A binder at this site on a bacterial nuclear transport factor 2 family protein had to cover a surface made largely of β-strands, where arginines lay among acidic, small polar and nonpolar side chains. Covering such groups strips away their water, a cost that new interactions must repay.

Target sequence: MTDAAAVEAALYGVATALDSRDWAALGAAFADDAHGYGVDGRAAIVAQVQAHLGGCGPSQHLIGNLRVTVDGDTARSLAYARVFHVGAGDAADAVYECMGEYSDTWARAPEGWRLTRRRFTIAIERGDRGVLRPG

Starting antibody Fv: VH: EVQLVESGGGLVQPGGSLKLSCAASGFTYIDEPTNWVRQAPGKGLEWVARIEFQFPVWDTYYADSVKDRFTISRDDSKNTAYLQMNNLKTEDTAVYYCARGAPGNAYSFAYWGQGTLVTVSS VL: QTVVTQEPSLTVSPGGTVTLTCGSSTGAVTVANEANWVQQKPGQAPRGLIGSTSNRFSGTPARFSGSLLGGKAALTLSGVQPEDEAEYYCLLEYVSYAVFGGGTKLTVL

Computed backbone of the complex, before any changes:
Amino acid sequence: MTDAAAVEAALYGVATALDSRDWAALGAAFADDAHGYGVDGRAAIVAQVQAHLGGCGPSQHLIGNLRVTVDGDTARSLAYARVFHVGAGDAADAVYECMGEYSDTWARAPEGWRLTRRRFTIAIERGDRGVLRPG
Amino acid sequence: EVQLVESGGGLVQPGGSLKLSCAASGFTYIDEPTNWVRQAPGKGLEWVARIEFQFPVWDTYYADSVKDRFTISRDDSKNTAYLQMNNLKTEDTAVYYCARGAPGNAYSFAYWGQGTLVTVSS
Amino acid sequence: QTVVTQEPSLTVSPGGTVTLTCGSSTGAVTVANEANWVQQKPGQAPRGLIGSTSNRFSGTPARFSGSLLGGKAALTLSGVQPEDEAEYYCLLEYVSYAVFGGGTKLTVL
């Protein structure tokens, strides 16, 4: 497996962890001192995501148009994401959809590639952000 | 056509405050990162601050030289970013530019305004 | 405190080739630093040329190219024109901040 293919697989793994609410897998995808979702550190990142997806119904993070650049033990990736969320509980009739681009940086670790910085720029959104809430 | 217009510069005494505006038009993305960059007379460029949307929050970053004195913010309804500058010092005297990225390079410095002059002097 | 270092000045003849470099006090510059190159002529606002190490923005002449070279970001001008006389700044991204270099004054003689 090339380094670029390994980064691609890791990127898809993050999307799977998000949609399955696998918080351990999500945490393992980040470096200890990563920045993402507006916070610093792996534990804080997982907590931030959980505060917005933990109480959601089904979701899907569809990743495409991937571009990866590898330079030794560091990498950078760009990917389109289309993300659809369905509400739960009293928000069960609501949906939230957004489309944009992940701009991510990565570092090689013994266990595989880890996210060091995750950015998401939203181009299009529809629906009710209130779908995104803690469990 | 993409355009960035800074305003709000002027003359202020040390310890004073000013609020700069960066009005953006012609951009496609609703949450593009916006940077402030300054240039003191006869000197080079210095990055000052950035605001970007990092779901689910607006994330902000500051150069050490301005941290705790400057606050970057945004009004999405006006597609405008602001730089609130408090406790101004003479070394803050500069032309202040805003800059934004290009499509596919959102975190780049592709587009620049013409700048607004801030003079901090007794 | 991160320092980004550029040559203070360089001279090139019209039609010649010159390479400007951009080094970091933190170590080798990589693609994760997302190097930008910015041109500024006297009395004018800055103009973006290149982002993400090597990506030319719309309107950047093809004679400008960006790369990584020997652990530094590099801007190469091939077939230099008199109007390329300007100051050139590089900017490097870090996790929570960005840093401009001191700028390179390019003279075309």

All structures were modelled, and all effects on binding were computed from them rather than measured. Binder residues are marked HC (heavy chain) or LC (light chain), unmarked residues are the target's, and numbering is sequential along each chain.

The first design combined HC Y29V, R50Y and Q54L with LC V31I and left predicted binding essentially unchanged. HC Val29 lost the tyrosine's packing against Thr121 and Ala123, whereas HC Tyr50 removed a positive charge near Arg117 and Arg119. HC Leu54 still met Arg119, and LC Ile31 additionally reached Ala75 and Arg76. Gains and losses may have cancelled, and the starting Fv remained the current lead.

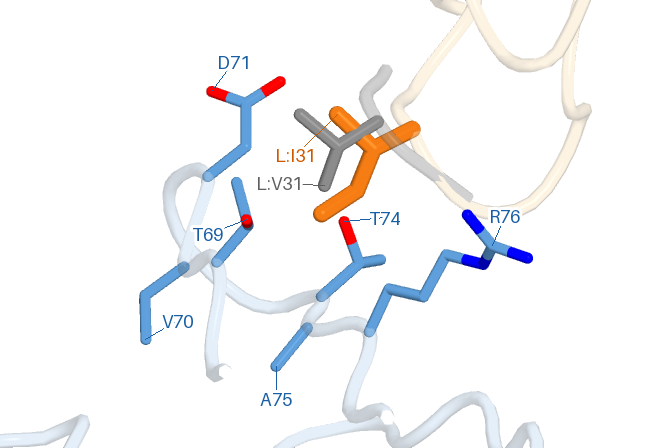
LC V31I is shown near Thr69, Asp71, Ala75 and Arg76, with the old side chain gray, the new one orange and target residues blue. Each close-up shows one of several predicted models, with close polar atoms joined by dashes; the description keeps to bonds found in a majority of the models.

HC Q54D with LC V31D and A32D was predicted to impair binding. The original residues lay against Arg119, Thr69 and Asp71, and Thr105, respectively. The new complex could not be modelled reliably, so repulsion between LC Asp31 and Asp71 was only a possible cause.

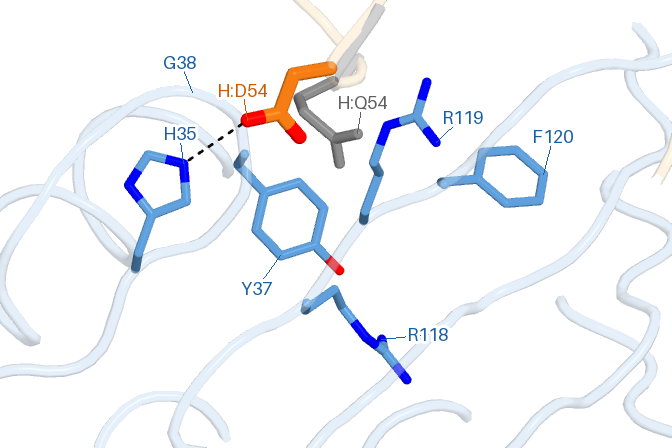
HC Q54D is shown near Tyr37, Arg119 and Phe120.

A design carrying HC Q54W and P56S with LC V31H and E34L was predicted to bind much more weakly. Its placement was uncertain, but leucine could not preserve the salt bridges from LC Glu34 to Arg76 and Arg119. Serine also offered less nonpolar surface where HC Pro56 had met Tyr37, Gln48 and His52.

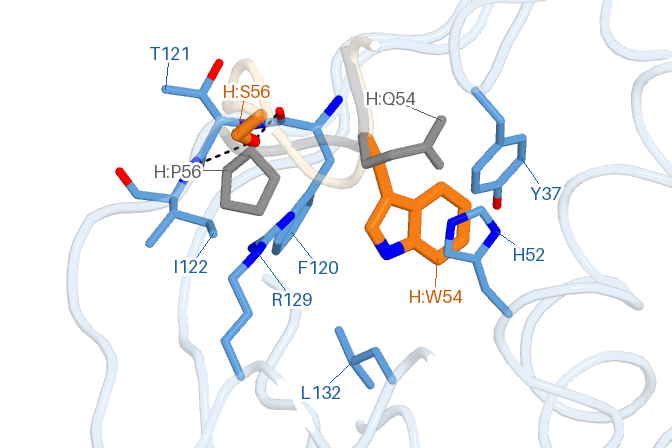
HC Q54W and P56S are shown near Tyr37, His52 and Phe120, with the old binder superposed on the new pose.

Together, HC Y29L, HC F53I and LC V31H were predicted to destabilize the complex severely. These swaps removed aromatic rings that had rested against Thr121 and Ala123 (HC Tyr29) and Ile122 and Arg129 (HC Phe53), and replaced the valine beside Thr69 and Asp71. No dependable structure showed which loss mattered.

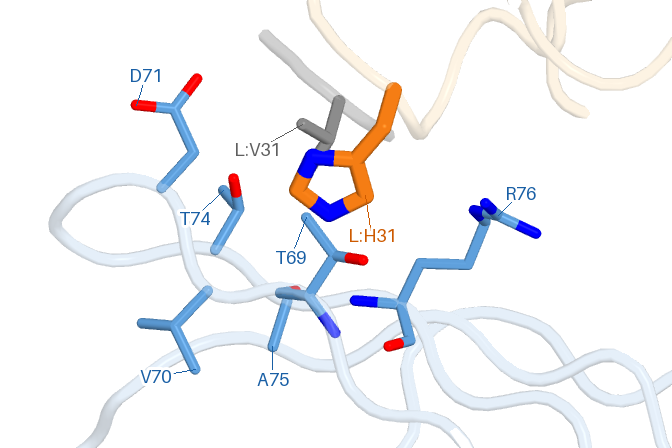
LC V31H is shown near Thr69, Asp71 and Arg76.

Weaker binding was predicted for HC Y29V, Q54Y and P56R with LC V95E. A long cation replaced the compact proline beside Tyr37 and His52, and an acid replaced a valine that had only grazed His35 and Arg117. The new geometry was too uncertain to explain the result.

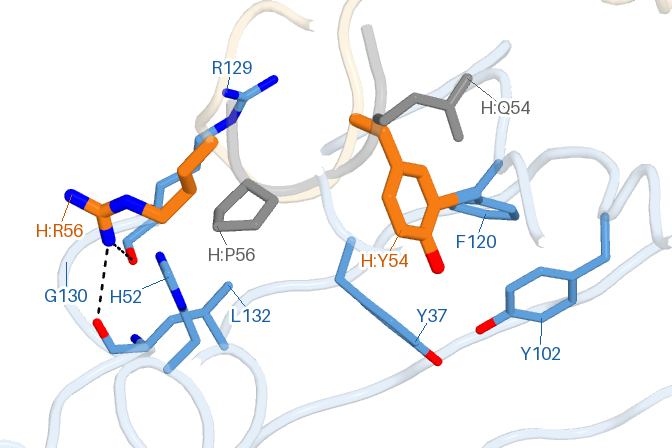
HC Q54Y and P56R are shown near Tyr37, His52, Phe120 and Arg129.

HC F55L and S108G with LC E93D were predicted to improve binding, and this design became the current lead. In CDR-H2, HC Leu55 kept the phenylalanine's contact with Leu132 and added Arg129, perhaps because a branched side chain fitted better there. The shorter LC Asp93 retained salt bridges to Arg117 and Arg119, while HC position 108 had no persistent target contact before or after. Elsewhere, HC Ala106 gained packing against Thr121. No swap could be credited individually.

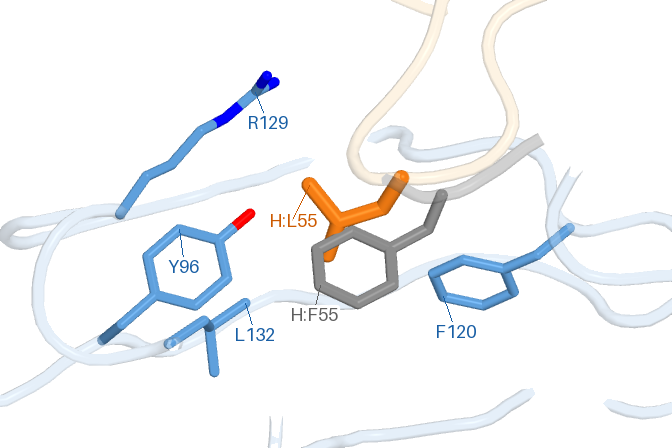
HC F55L is shown near Tyr96, Phe120, Arg129 and Leu132.

On that background, HC R50D and L55S with LC V95E were predicted to impair binding greatly. Acids might have seemed suited to the nearby Arg117 and Arg119, but the design also gave up HC Leu55, which met Arg129 and Leu132, and LC Val95, now nestled against His35 and Arg117. Lost packing may have outweighed any electrostatic gain, although the binding mode was unresolved.

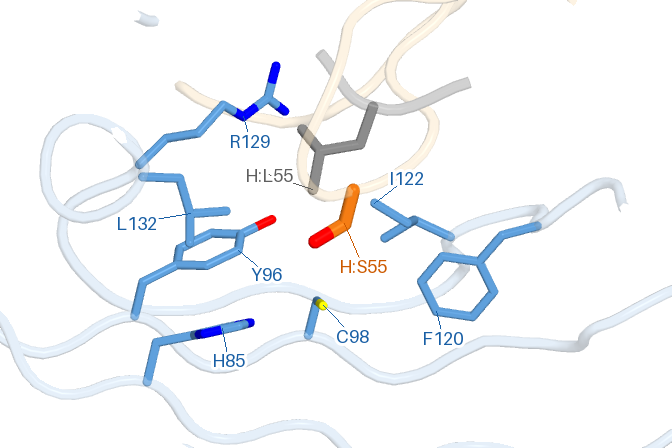
HC L55S is shown near Tyr96, Phe120, Arg129 and Leu132.

The single swap LC V95T was predicted to stabilize the complex and was carried forward. Threonine preserved valine's branched shape and its packing against His35 and Arg117, while the backbone hydrogen bond from this CDR-L3 position moved from Arg117 to Arg119. HC Tyr29 gained a hydrogen bond to Glu101, although HC Glu52 lost its salt bridge to Arg119. A small, neutral, polar residue apparently suited these surroundings.

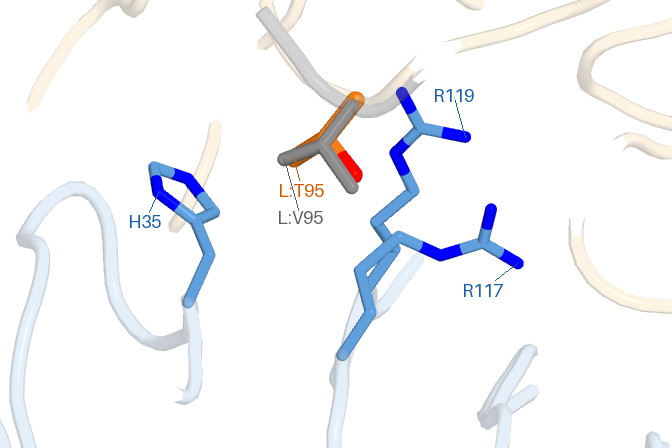
LC V95T is shown with His35, Arg117 and Arg119.

With HC I30T alone, the Fv was predicted to bind far more weakly. In CDR-H1, HC Ile30 had formed a backbone-to-backbone hydrogen bond with Ile122 and lain against Ile122, Ala123 and Glu125. Threonine kept none of these, the binder shifted, and neighboring HC Tyr29 lost contacts with Glu101, Thr121 and Ile122. The larger nonpolar side chain probably held the loop against this strand.

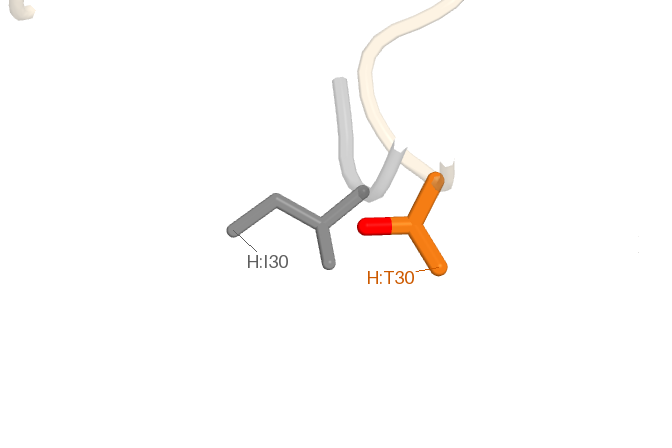
HC I30T is shown with the old binder superposed on the new pose and no target residue near enough to draw.

Pairing HC D31S with F53E was predicted to tighten binding, and both swaps entered the current lead. HC Asp31 had only brushed Thr121 and Ile122, whereas serine packed against Ile122 and hydrogen-bonded to its backbone through both main chain and side chain. HC Glu53 traded the phenylalanine's packing for a salt bridge with Arg129. Either change could have supplied the gain.

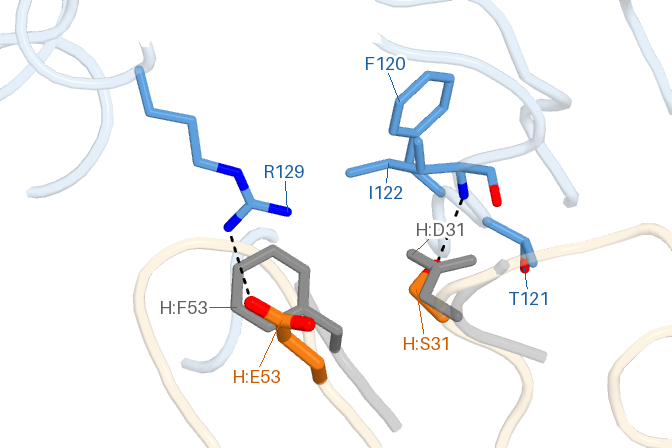
HC D31S and F53E are shown near Thr121, Ile122 and Arg129.

Marked destabilization was predicted for HC E32Y with LC E34A and D93E. Alanine removed a carboxylate that had paired with Arg76, Arg117 and Arg119, a plausible cause, since HC Glu32 had scarcely reached Thr121 and LC position 93 stayed acidic. No trustworthy model of the complex was available to confirm this.

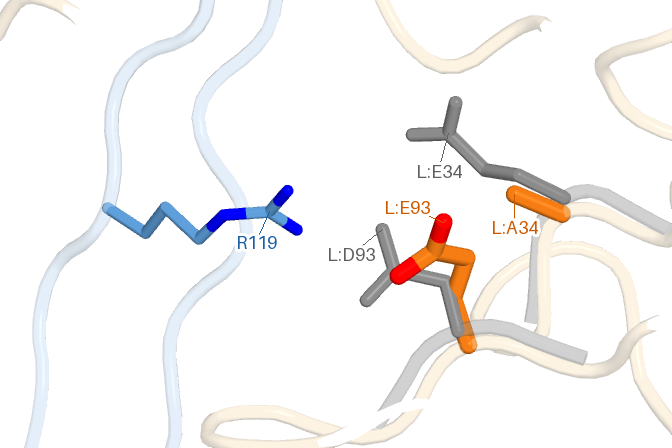
LC E34A and D93E are shown near Arg119, with the old binder superposed on the new pose.

HC P56L was predicted to have little effect on binding and was not retained. Leucine contacted Arg129 in place of the proline's partner, His52, while adjacent HC Leu55 left Arg129 for Tyr37, Gln48 and His52. The loop seemed to redistribute its contacts without net benefit.

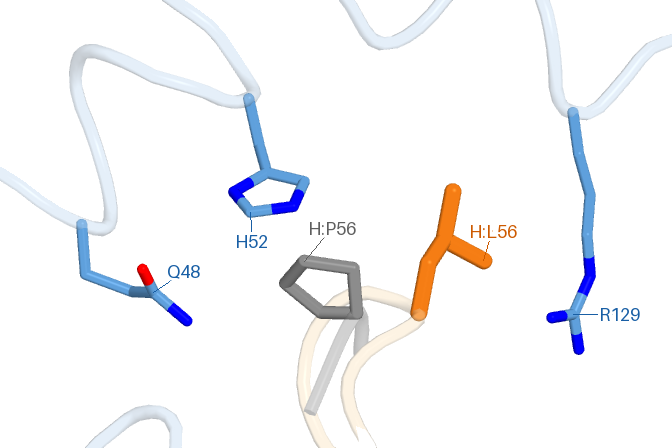
HC P56L is shown with Gln48, His52 and Arg129.

The design with HC T28L, Q54Y and P56Q plus LC V31Q was predicted to bind much more weakly. HC Tyr54 lost the glutamine's hydrogen bond to the Phe120 backbone, and HC Gln56 engaged Arg129 while HC Leu55 lost it. LC Gln31 exchanged Asp71 and Ala75 for Thr69, and HC Leu28 stayed peripheral. These modest changes did not fully explain so large a drop.

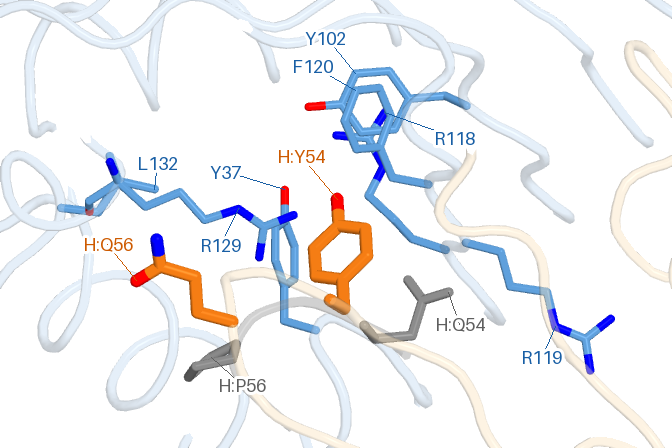
HC Q54Y and P56Q are shown near Tyr37, Arg119, Phe120 and Arg129.

Introducing HC I30F, R50W and E53W was predicted to impair binding sharply. The tryptophans lay against Arg117 and Arg129, but the salt bridge to Arg129 disappeared. HC Phe30 made no lasting contact, and both it and HC Ser31 lost main-chain pairing with Ile122. Taken with the threonine result, this suggested that HC position 30 needed the shape of isoleucine as well as its hydrophobicity.

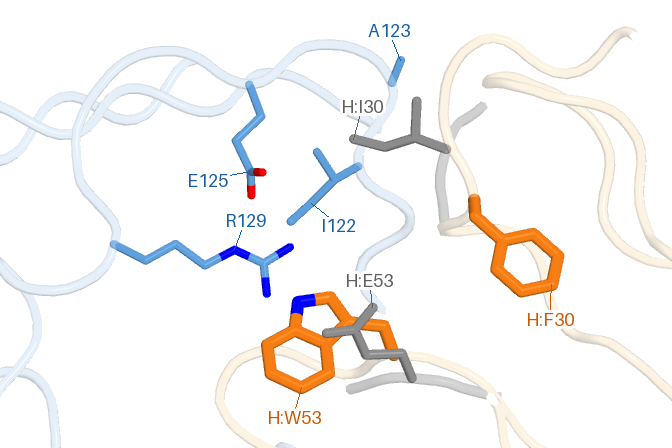
HC I30F and E53W are shown near Ile122, Ala123, Glu125 and Arg129.

For HC Q54E, V57R, P103H and A106N, the prediction was a far less stable complex. Glutamate could not donate the hydrogen bond that HC Gln54 had made to the Phe120 backbone, and asparagine added bulk where HC Ala106 met Thr121. The other positions had made little or no contact. With the binder's orientation in doubt, these explanations remained tentative.

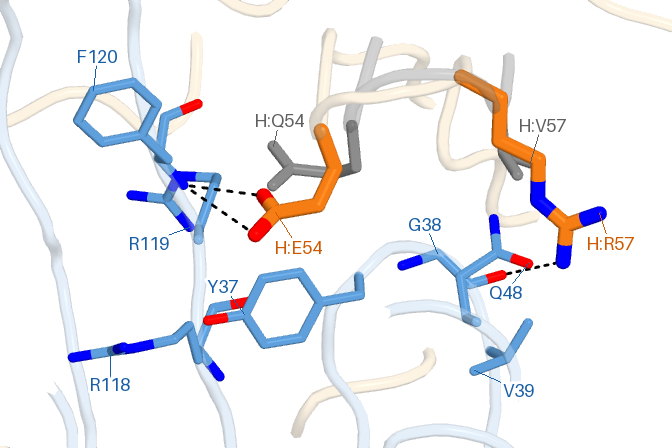
HC Q54E and V57R are shown near Tyr37, Gly38, Gln48, Arg119 and Phe120.

HC S31T, E32D and E53Y with LC A98L were predicted to improve binding and were adopted. HC Thr31 kept serine's hydrogen bonds to Ile122, and HC Tyr53 replaced the salt bridge to Arg129 with a hydrogen bond and packing, a combination well suited to arginine's flat, polar end. HC Asp32 remained marginal, and LC Leu98 had no regular target contact. HC Tyr29 regained its hydrogen bond to Glu101 as HC Gly104 lost one. The individual contributions were not separable.

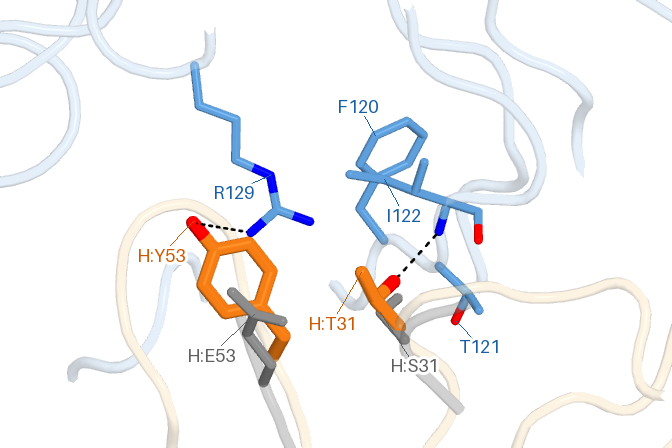
HC S31T and E53Y are shown near Phe120, Thr121, Ile122 and Arg129.

This design was the best overall, with a confidently modelled interface, and was predicted to bind far more tightly than the starting Fv. It carried HC D31T, E32D, F53Y, F55L and S108G, and LC E93D, V95T and A98L.

Final Fv: VH: EVQLVESGGGLVQPGGSLKLSCAASGFTYITDPTNWVRQAPGKGLEWVARIEYQLPVWDTYYADSVKDRFTISRDDSKNTAYLQMNNLKTEDTAVYYCARGAPGNAYGFAYWGQGTLVTVSS VL: QTVVTQEPSLTVSPGGTVTLTCGSSTGAVTVANEANWVQQKPGQAPRGLIGSTSNRFSGTPARFSGSLLGGKAALTLSGVQPEDEAEYYCLLDYTSYLVFGGGTKLTVL

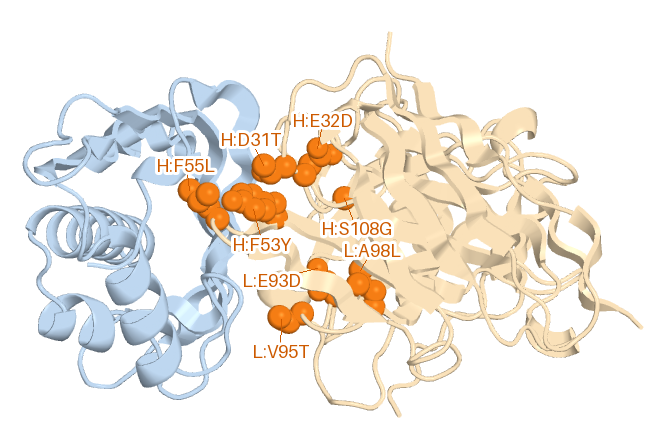
The whole final complex is shown with the target pale blue, the binder pale orange and side chains that differ from the start as orange spheres.

Overall, the predictions favored a CDR-H1 paired with the backbone of Ile122, using isoleucine at HC 30 and a small hydroxyl-bearing residue at HC 31, with HC Tyr29 alongside. In CDR-H2, they favored a hydrogen-bonding partner for Arg129 at HC 53, notably tyrosine, together with glutamine at HC 54 for the Phe120 backbone and leucine at HC 55 against Leu132. Arg76, Arg117 and Arg119 were best served by carboxylates at LC 34 and 93 and a neutral threonine at LC 95, with a branched aliphatic residue at LC 31.

The clearest thing to avoid was loosening the packing of HC Ile30. On the less direct evidence of combined swaps, the predictions also disfavored removing LC Glu34, placing acidic or aromatic residues at HC 54, making LC 31 polar, and adding acids merely because arginines lay nearby.